Student: How does an antibody grip a site that combines a greasy aromatic pocket with an exposed loop carrying opposite charges side by side? The target is a peptidyl-prolyl cis-trans isomerase from the Patescibacteria group.

Target: MPTVTDLQITDEIIGTGAAAVAGDKVTVQYVGSLTDGTVFDASASHSADGFTFNLGKGEVIQGWDQGVAGMKEGGKRRLVIPASLAYGDRAVGNVIPANSTLIFEVELVKVQK

Starting antibody Fv: VH: QVKLVESGGGVVQPGRSLRLSCEASGFTVNRYFMHWVRQAPGKGLEWVAVILNSFDKKYYADSVKGRFTISRDNSKNTVFMQMDSLRAEDTAVYYCHRDGGTNDEEKDYWGQGTLVTVSS VL: DIQMTQSPSTLSASVGDRVTITCRASQFISDLLAWYQQKPGKAPKLLIYKASNLESGVPSRFSGSGSETHFTLTISSLQPDDVATYYCQEYYTVNLTFGQGTKVEIK

In silico complex, binder last:
Amino acid sequence: MPTVTDLQITDEIIGTGAAAVAGDKVTVQYVGSLTDGTVFDASASHSADGFTFNLGKGEVIQGWDQGVAGMKEGGKRRLVIPASLAYGDRAVGNVIPANSTLIFEVELVKVQK
Amino acid sequence: QVKLVESGGGVVQPGRSLRLSCEASGFTVNRYFMHWVRQAPGKGLEWVAVILNSFDKKYYADSVKGRFTISRDNSKNTVFMQMDSLRAEDTAVYYCHRDGGTNDEEKDYWGQGTLVTVSS
Amino acid sequence: DIQMTQSPSTLSASVGDRVTITCRASQFISDLLAWYQQKPGKAPKLLIYKASNLESGVPSRFSGSGSETHFTLTISSLQPDDVATYYCQEYYTVNLTFGQGTKVEIK
Repeated sequence: MPTVTDLQITDEIIGTGAAAVAGDKVTVQYVGSLTDGTVFDASASHSADGFTFNLGKGEVIQGWDQGVAGMKEGGKRRLVIPASLAYGDRAVGNVIPANSTLIFEVELVKVQK
Repeated sequence: QVKLVESGGGVVQPGRSLRLSCEASGFTVNRYFMHWVRQAPGKGLEWVAVILNSFDKKYYADSVKGRFTISRDNSKNTVFMQMDSLRAEDTAVYYCHRDGGTNDEEKDYWGQGTLVTVSS
Repeated sequence: DIQMTQSPSTLSASVGDRVTITCRASQFISDLLAWYQQKPGKAPKLLIYKASNLESGVPSRFSGSGSETHFTLTISSLQPDDVATYYCQEYYTVNLTFGQGTKVEIK
């Protein structure tokens, strides 16, 4: 892939439910991968109920706070996140190299206002 | 300004448990990598654990894996370390450490440390 | 795992001397290396970050250089206040690694 410098957002499915805005509590299903296809994390490996966080509060990487905002319940997005909105020039564990672009498939399951 | 205050250290017998607390002010703990780093008397610095600023990811030094658990309570702006099955080699000053990352505008910070003594 | 090797373990010099401490990483760490000063009973104090950037409030007699795997800390003119133990530390990975320390003393 070419060098990624900005967050890229692709709506794969437009949801029909409530829209997520900063301050909402959201539950998502996700799969995270590197540009070579290596999966480094997935919500299913932790809980069948998904991952819940407070949107816009810095509980997730910046690319998620920016990229999940505006999704509607039932929607699915692909996020291509530059390292600057993720972990930067640091390696994380033995699985995410330094300066990695991260690719997430994110499904918004629930929005709580 | 930024401040980290550790507490919960003390003298305990081997096999017992302690819970350390690191209360933060001047920033929110969920925006930074937060570490515990320890220093045995007369020895160098040893990294112990980290909790990342996202996805509840945690990593541990091999010497404490399975015995120590790092956690965070965002409502109290506090990082914890539950230390179970303590051993004599766990005797150290334990520092709470905010990782500065690679952003030149963000600094790393250290608490004053809390002493844990494990004596038979 | 990354190993950080400092040299020397102990350094004794006179006031005004130029002193140099080296740190070698077992693998590539870019310029993501910090230097700390620690005095007895105190938490470590950041001197240098990103191999060569002087932390605010640190005297200009301290400097750092290096990249990739070989790094140096230099004190251009040793002062009595510089008696301490110095540590290098990589932060290329999230499981941080410290050098074993260099104790600096005045002759």

Tutor: It must bury nonpolar surface while giving polar groups partners. All structures and outcomes here are computed, not measured. H: and L: mark the antibody's heavy and light chains, each numbered sequentially; unprefixed residues are the target's. Each variant is compared with the parent, the best design so far.

Student: Take H:F55->Y + L:Y91->D + L:V94->L. H:F55 sits against F51, I61, W64 and F104, L:Y91 makes a backbone hydrogen bond to R90, and L:V94 touches V92.

Tutor: That is predicted to be very harmful. No reliable pose emerges, and the blame can't be divided among the mutations.

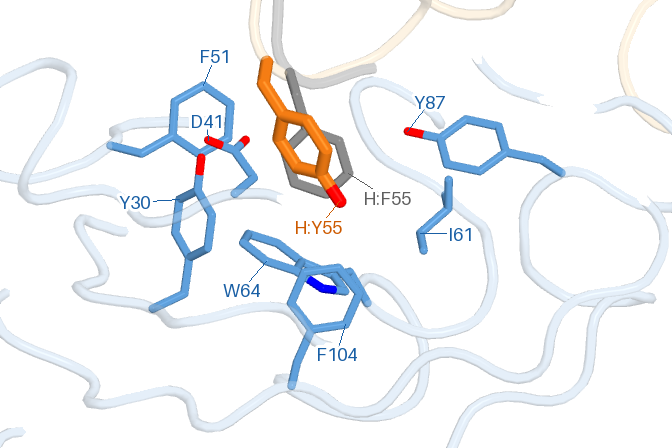
H:F55->Y near F51, I61, W64 and F104, with the old side chain gray, the new one orange and target residues blue. The close-ups each come from a single predicted structure, whose polar contacts are dashed; a bond that most other predictions lack is treated as absent in the text.

Student: What about L:Y92->D? The tyrosine rests on A98 and pairs backbones with A91.

Tutor: It is predicted to be strongly harmful, leaving the pose uncertain. Aspartate probably sacrifices ring packing while bringing negative charge toward D89.

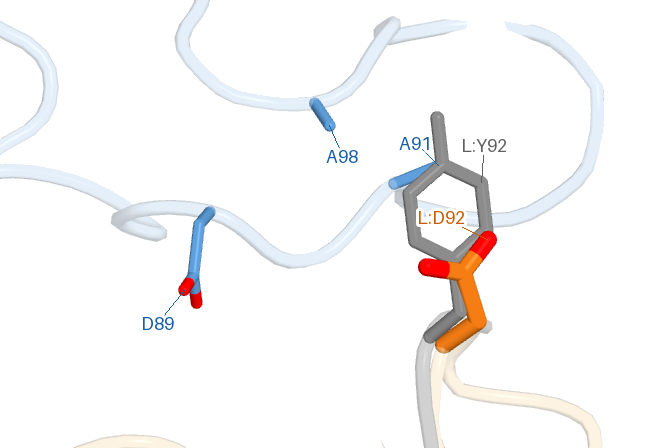
L:Y92->D with D89, A91 and A98.

Student: And H:Y59->K + H:D99->G + L:T93->N? H:Y59 covers V92 and G93, H:D99 forms a salt bridge with R90, and L:T93 has a backbone hydrogen bond to R90.

Tutor: Together they are predicted to be very harmful, with no trustworthy pose. Losing arginine's charge partner is a plausible cause, but isn't tested alone.

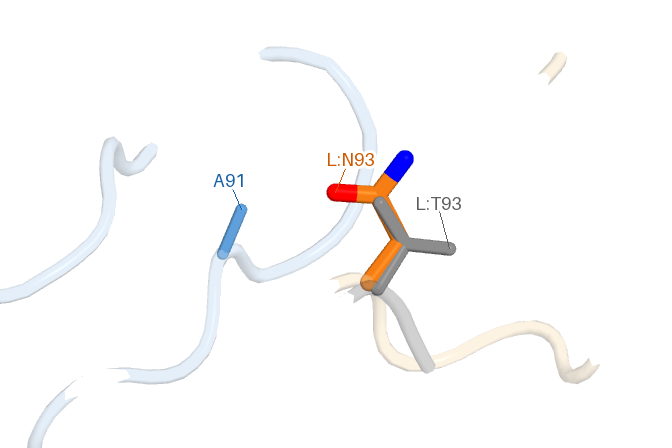
L:T93->N near A91, with the variant laid onto the parent's pose.

Student: Consider H:S54->Y + H:T102->Y + L:L32->F. H:S54 touches V60 and hydrogen-bonds to Y87, H:T102 hydrogen-bonds to D89 and lies against it and R90, and L:L32 also meets D89.

Tutor: This variant is predicted to be severely harmful, and its placement is unresolved. The added rings may collectively crowd the interface.

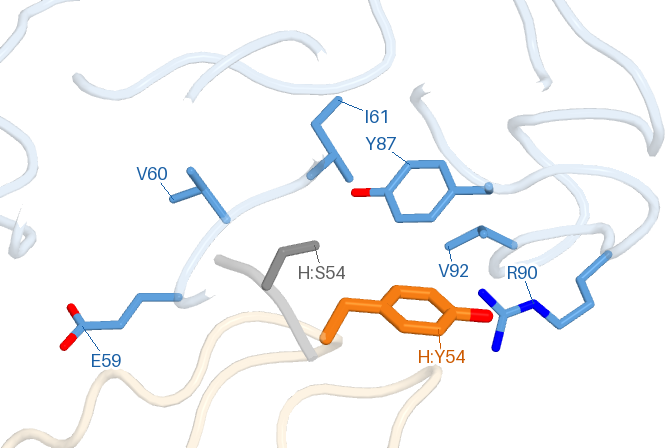
H:S54->Y with V60, I61 and Y87.

Student: Suppose L:Y92->N replaces the tyrosine beside A91 and A98.

Tutor: That is predicted to be harmful, though less so than aspartate. Neither yields a dependable pose, suggesting that losing the ring is costly and negative charge adds to the cost.

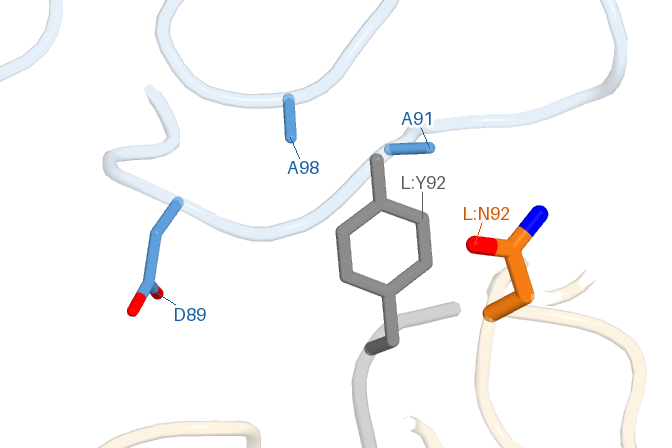
L:Y92->N with D89, A91 and A98.

Student: How does H:Y59->H fare, where tyrosine covers V92 and G93?

Tutor: It is predicted to be harmful. The pose is uncertain, but a smaller, more polar ring may cover that patch poorly.

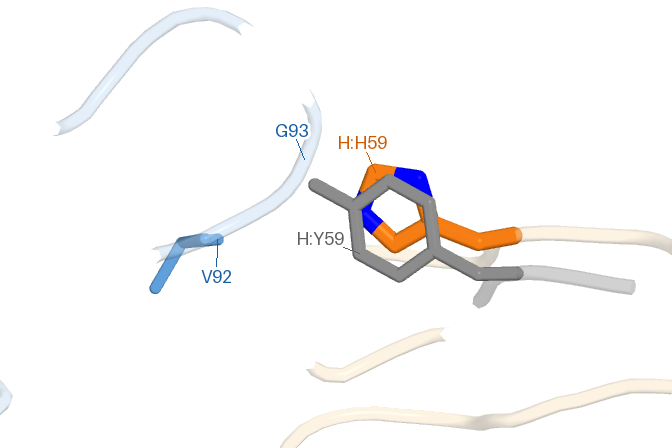
H:Y59->H with V92 and G93.

Student: Take H:F33->Y + H:K57->R + L:N95->P. H:F33 contacts Y87 and R90, H:K57 forms a salt bridge with D41, and L:N95 has no steady contact.

Tutor: The combination is predicted to be very harmful. Without a credible pose or separate tests, the cause stays open.

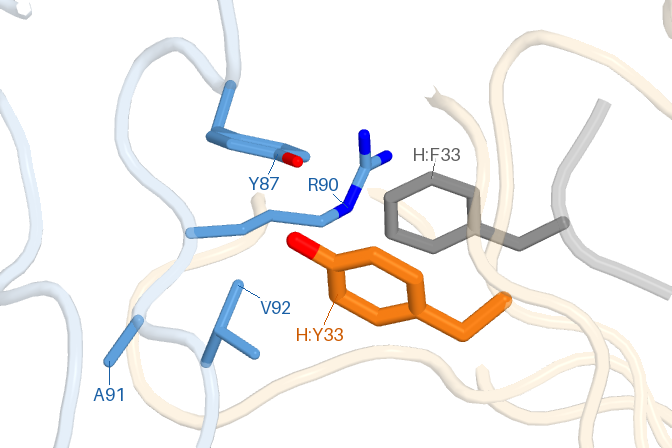
H:F33->Y with Y87, R90, A91 and V92.

Student: What about H:F33->W alone, replacing the ring against Y87 and R90?

Tutor: It is predicted to be helpful, and this becomes the parent. Tryptophan lies against R90 and V92. Its broader face probably suits arginine's flat, charged end while reaching more nonpolar surface.

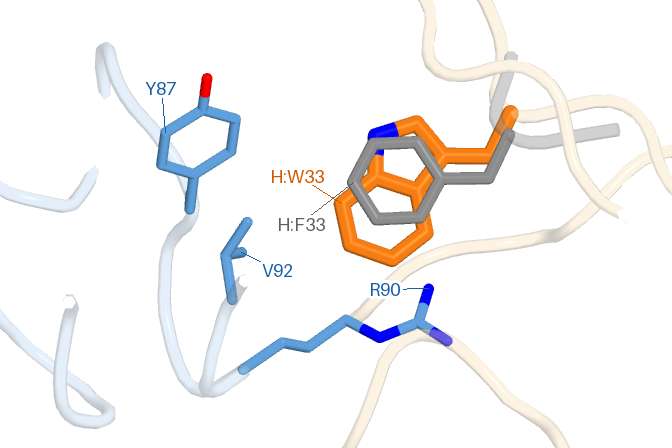
H:F33->W with Y87, R90 and V92.

Student: And H:K57->M, at the salt bridge with D41?

Tutor: That is predicted to be harmless but no gain, so lysine stays. Methionine only grazes D41 and Y87, and a backbone bond between H:F55 and E59 disappears. The salt bridge seems dispensable, perhaps because water competes for its charges.

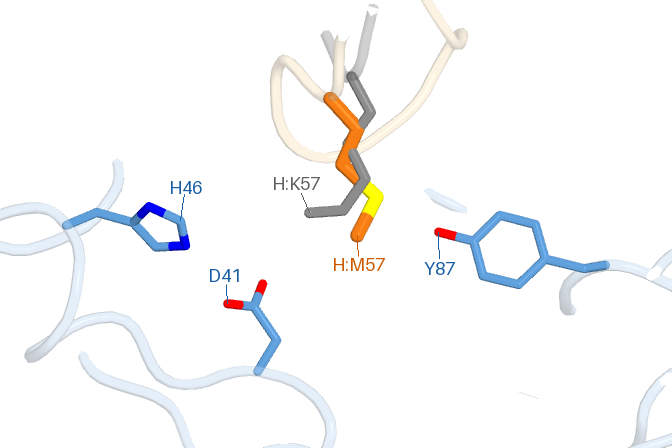
H:K57->M with D41, H46 and Y87.

Student: What does H:G100->R do? This glycine has no steady contact with the target.

Tutor: It is predicted to be helpful and is carried forward. Arginine makes no lasting contact either, but H:G101 gains a backbone hydrogen bond to R90 and H:T102 meets Y87, while H:W33 loses V92. The effect looks indirect: replacing flexible glycine may reshape the heavy chain's third binding loop.

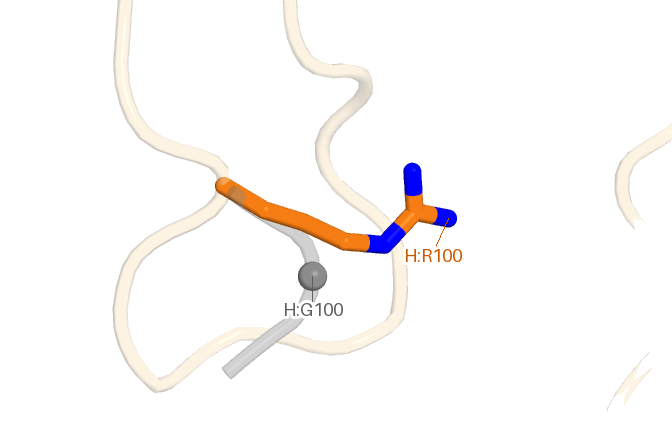
H:G100->R, with no target residue close enough to be drawn.

Student: Consider H:F55->R + H:T102->S + L:T93->S. In this parent H:F55 contacts Y30, F51 and W64, H:T102 contacts Y87 and R90, and L:T93 brushes R90 and A91.

Tutor: The set is predicted to be helpful, giving a new parent. H:R55 hydrogen-bonds to Y30 and H46 and leans on H46 and F51. H:S102 meets Y87 and G88, while L:S93 remains peripheral. Elsewhere, H:R31 meets G58, H:N53 pairs backbones with V60, and H:N103 gains a backbone bond to D89. Arginine may suit the pocket's mix of rings and polar groups, though its share of the gain is unknown.

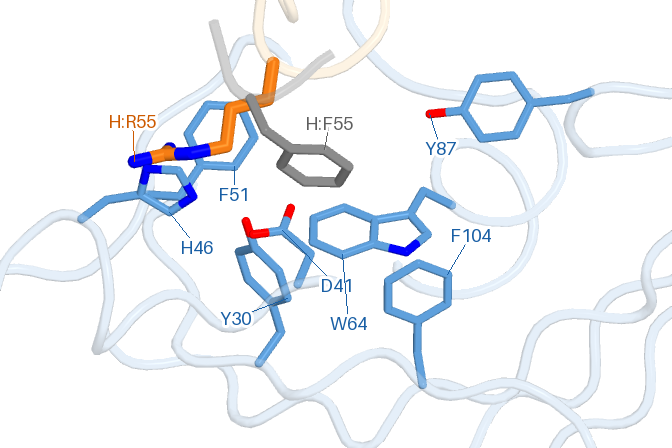
H:F55->R with Y30, H46, F51 and W64.

Student: What about L:Y91->S? The tyrosine lies against R90 and makes a backbone hydrogen bond to it.

Tutor: It is predicted to be very harmful, and no convincing pose remains. Serine has the same backbone, so the ring probably matters, supporting R90 or the antibody's own loop. The earlier variant with aspartate here fits that reading.

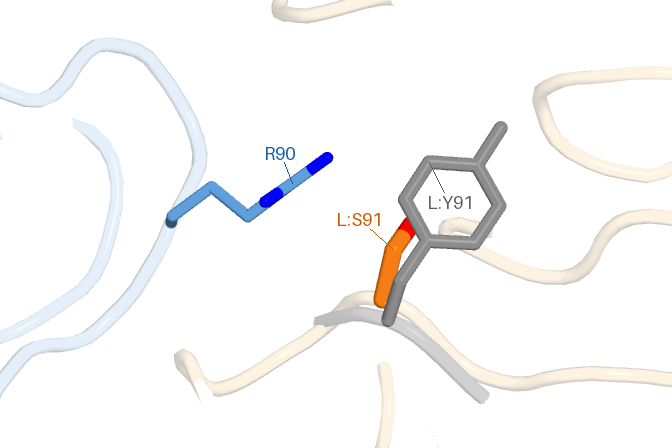
L:Y91->S with R90.

Student: And H:K57->L + H:S102->N + L:N95->P? H:K57 pairs with D41, H:S102 touches Y87 and G88, and L:N95 lacks a steady contact.

Tutor: These are predicted to be harmful together. H:L57 rests on D41, H:N102 touches Y87 and bonds to the A86 backbone, and L:P95 skims N94. L:V94 gains a backbone bond with G93, and H:D104 no longer sits near the like-charged D89. However, the backbone bonds from H:G101 to R90 and H:N103 to D89 vanish, which may outweigh those gains.

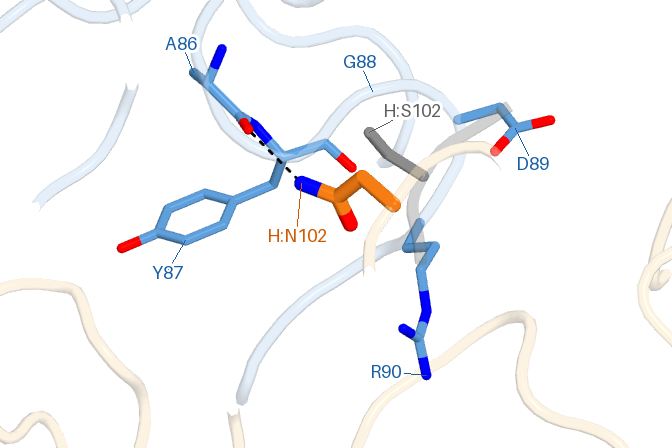
H:S102->N with A86, Y87, G88, D89 and R90.

Student: Take H:N30->K + H:N53->L + H:S54->M. H:N30 brushes K57, G58 and E59, H:N53 pairs backbones with V60, and H:S54 touches and hydrogen-bonds to Y87.

Tutor: This variant is predicted to be helpful and becomes the parent. H:K30 lies against E59, H:L53 against V60, and H:M54 against V60, I61 and W64. Burying that greasy surface plausibly repays the lost hydrogen bonds and the H:K57 salt bridge, which also goes. No mutation can be credited individually.

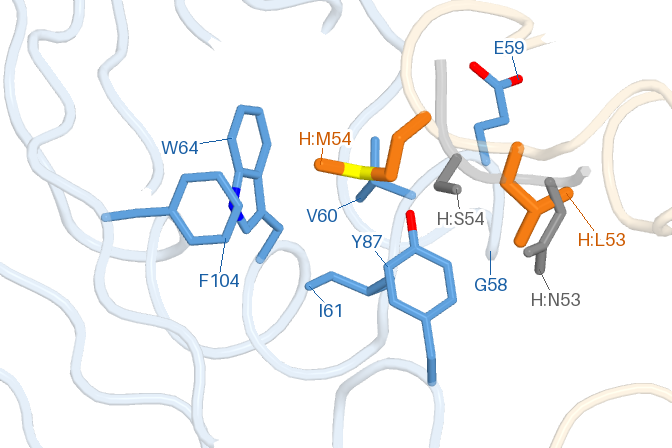
H:S54->M + H:N53->L with E59, V60, I61, W64 and Y87.

Student: How about H:Y59->W, at the tyrosine over V92 and G93?

Tutor: It is predicted to be harmful. Tryptophan covers the same residues, and H:M54 even gains a backbone bond with E59, so the contacts don't explain the loss. Given the histidine result, tyrosine may simply fit best of the rings tried.

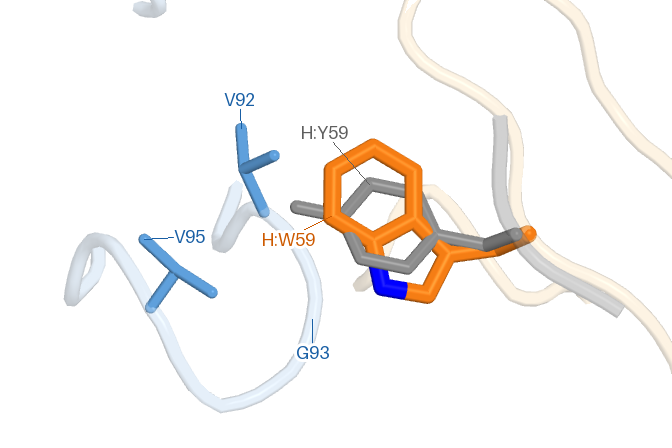
H:Y59->W with V92, G93 and V95.

Student: Which design comes out best overall?

Tutor: The one carrying H:N30->K + H:F33->W + H:N53->L + H:S54->M + H:F55->R + H:G100->R + H:T102->S + L:T93->S. It is predicted to bind far better than the start, with a confidently modelled interface.

Final design: VH: QVKLVESGGGVVQPGRSLRLSCEASGFTVKRYWMHWVRQAPGKGLEWVAVILLMRDKKYYADSVKGRFTISRDNSKNTVFMQMDSLRAEDTAVYYCHRDRGSNDEEKDYWGQGTLVTVSS VL: DIQMTQSPSTLSASVGDRVTITCRASQFISDLLAWYQQKPGKAPKLLIYKASNLESGVPSRFSGSGSETHFTLTISSLQPDDVATYYCQEYYSVNLTFGQGTKVEIK

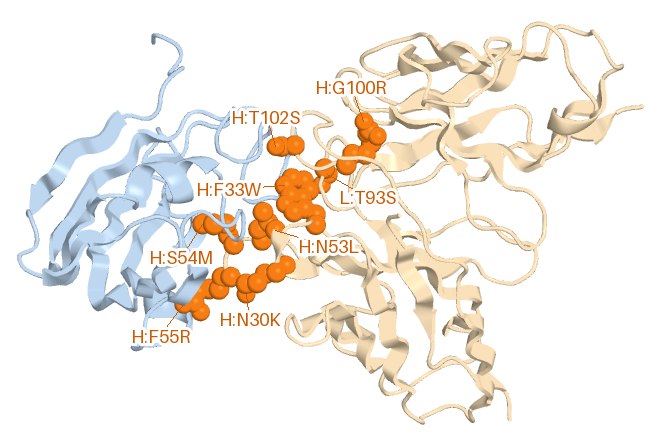
The whole final complex, with the target pale blue, the antibody pale orange and side chains that differ from the start as orange spheres.

Student: So what does this target want from a binder?

Tutor: Around the loop from Y87 to G93, the predictions favor aromatics: tryptophan at H:33 against Y87 and R90, and tyrosines at L:91 against R90, L:92 against A91 and A98, and H:59 over V92 and G93. H:D99 supplies R90's charge partner, and H:G101 and H:N103 add backbone bonds, apparently aided by arginine at H:100.

At the pocket, they favor nonpolar H:L53 and H:M54 on the surface formed by V60, I61 and W64, with H:R55 against H46 and F51, bonding to the G50 backbone, and H:K30 beside E59. These arrived in groups, so their individual value is less certain. The salt bridge to D41 appears optional.

The predictions argue against small polar or acidic replacements for L:Y91 and L:Y92, histidine or tryptophan at H:59, and adding rings at H:54, H:102 and L:32 all at once.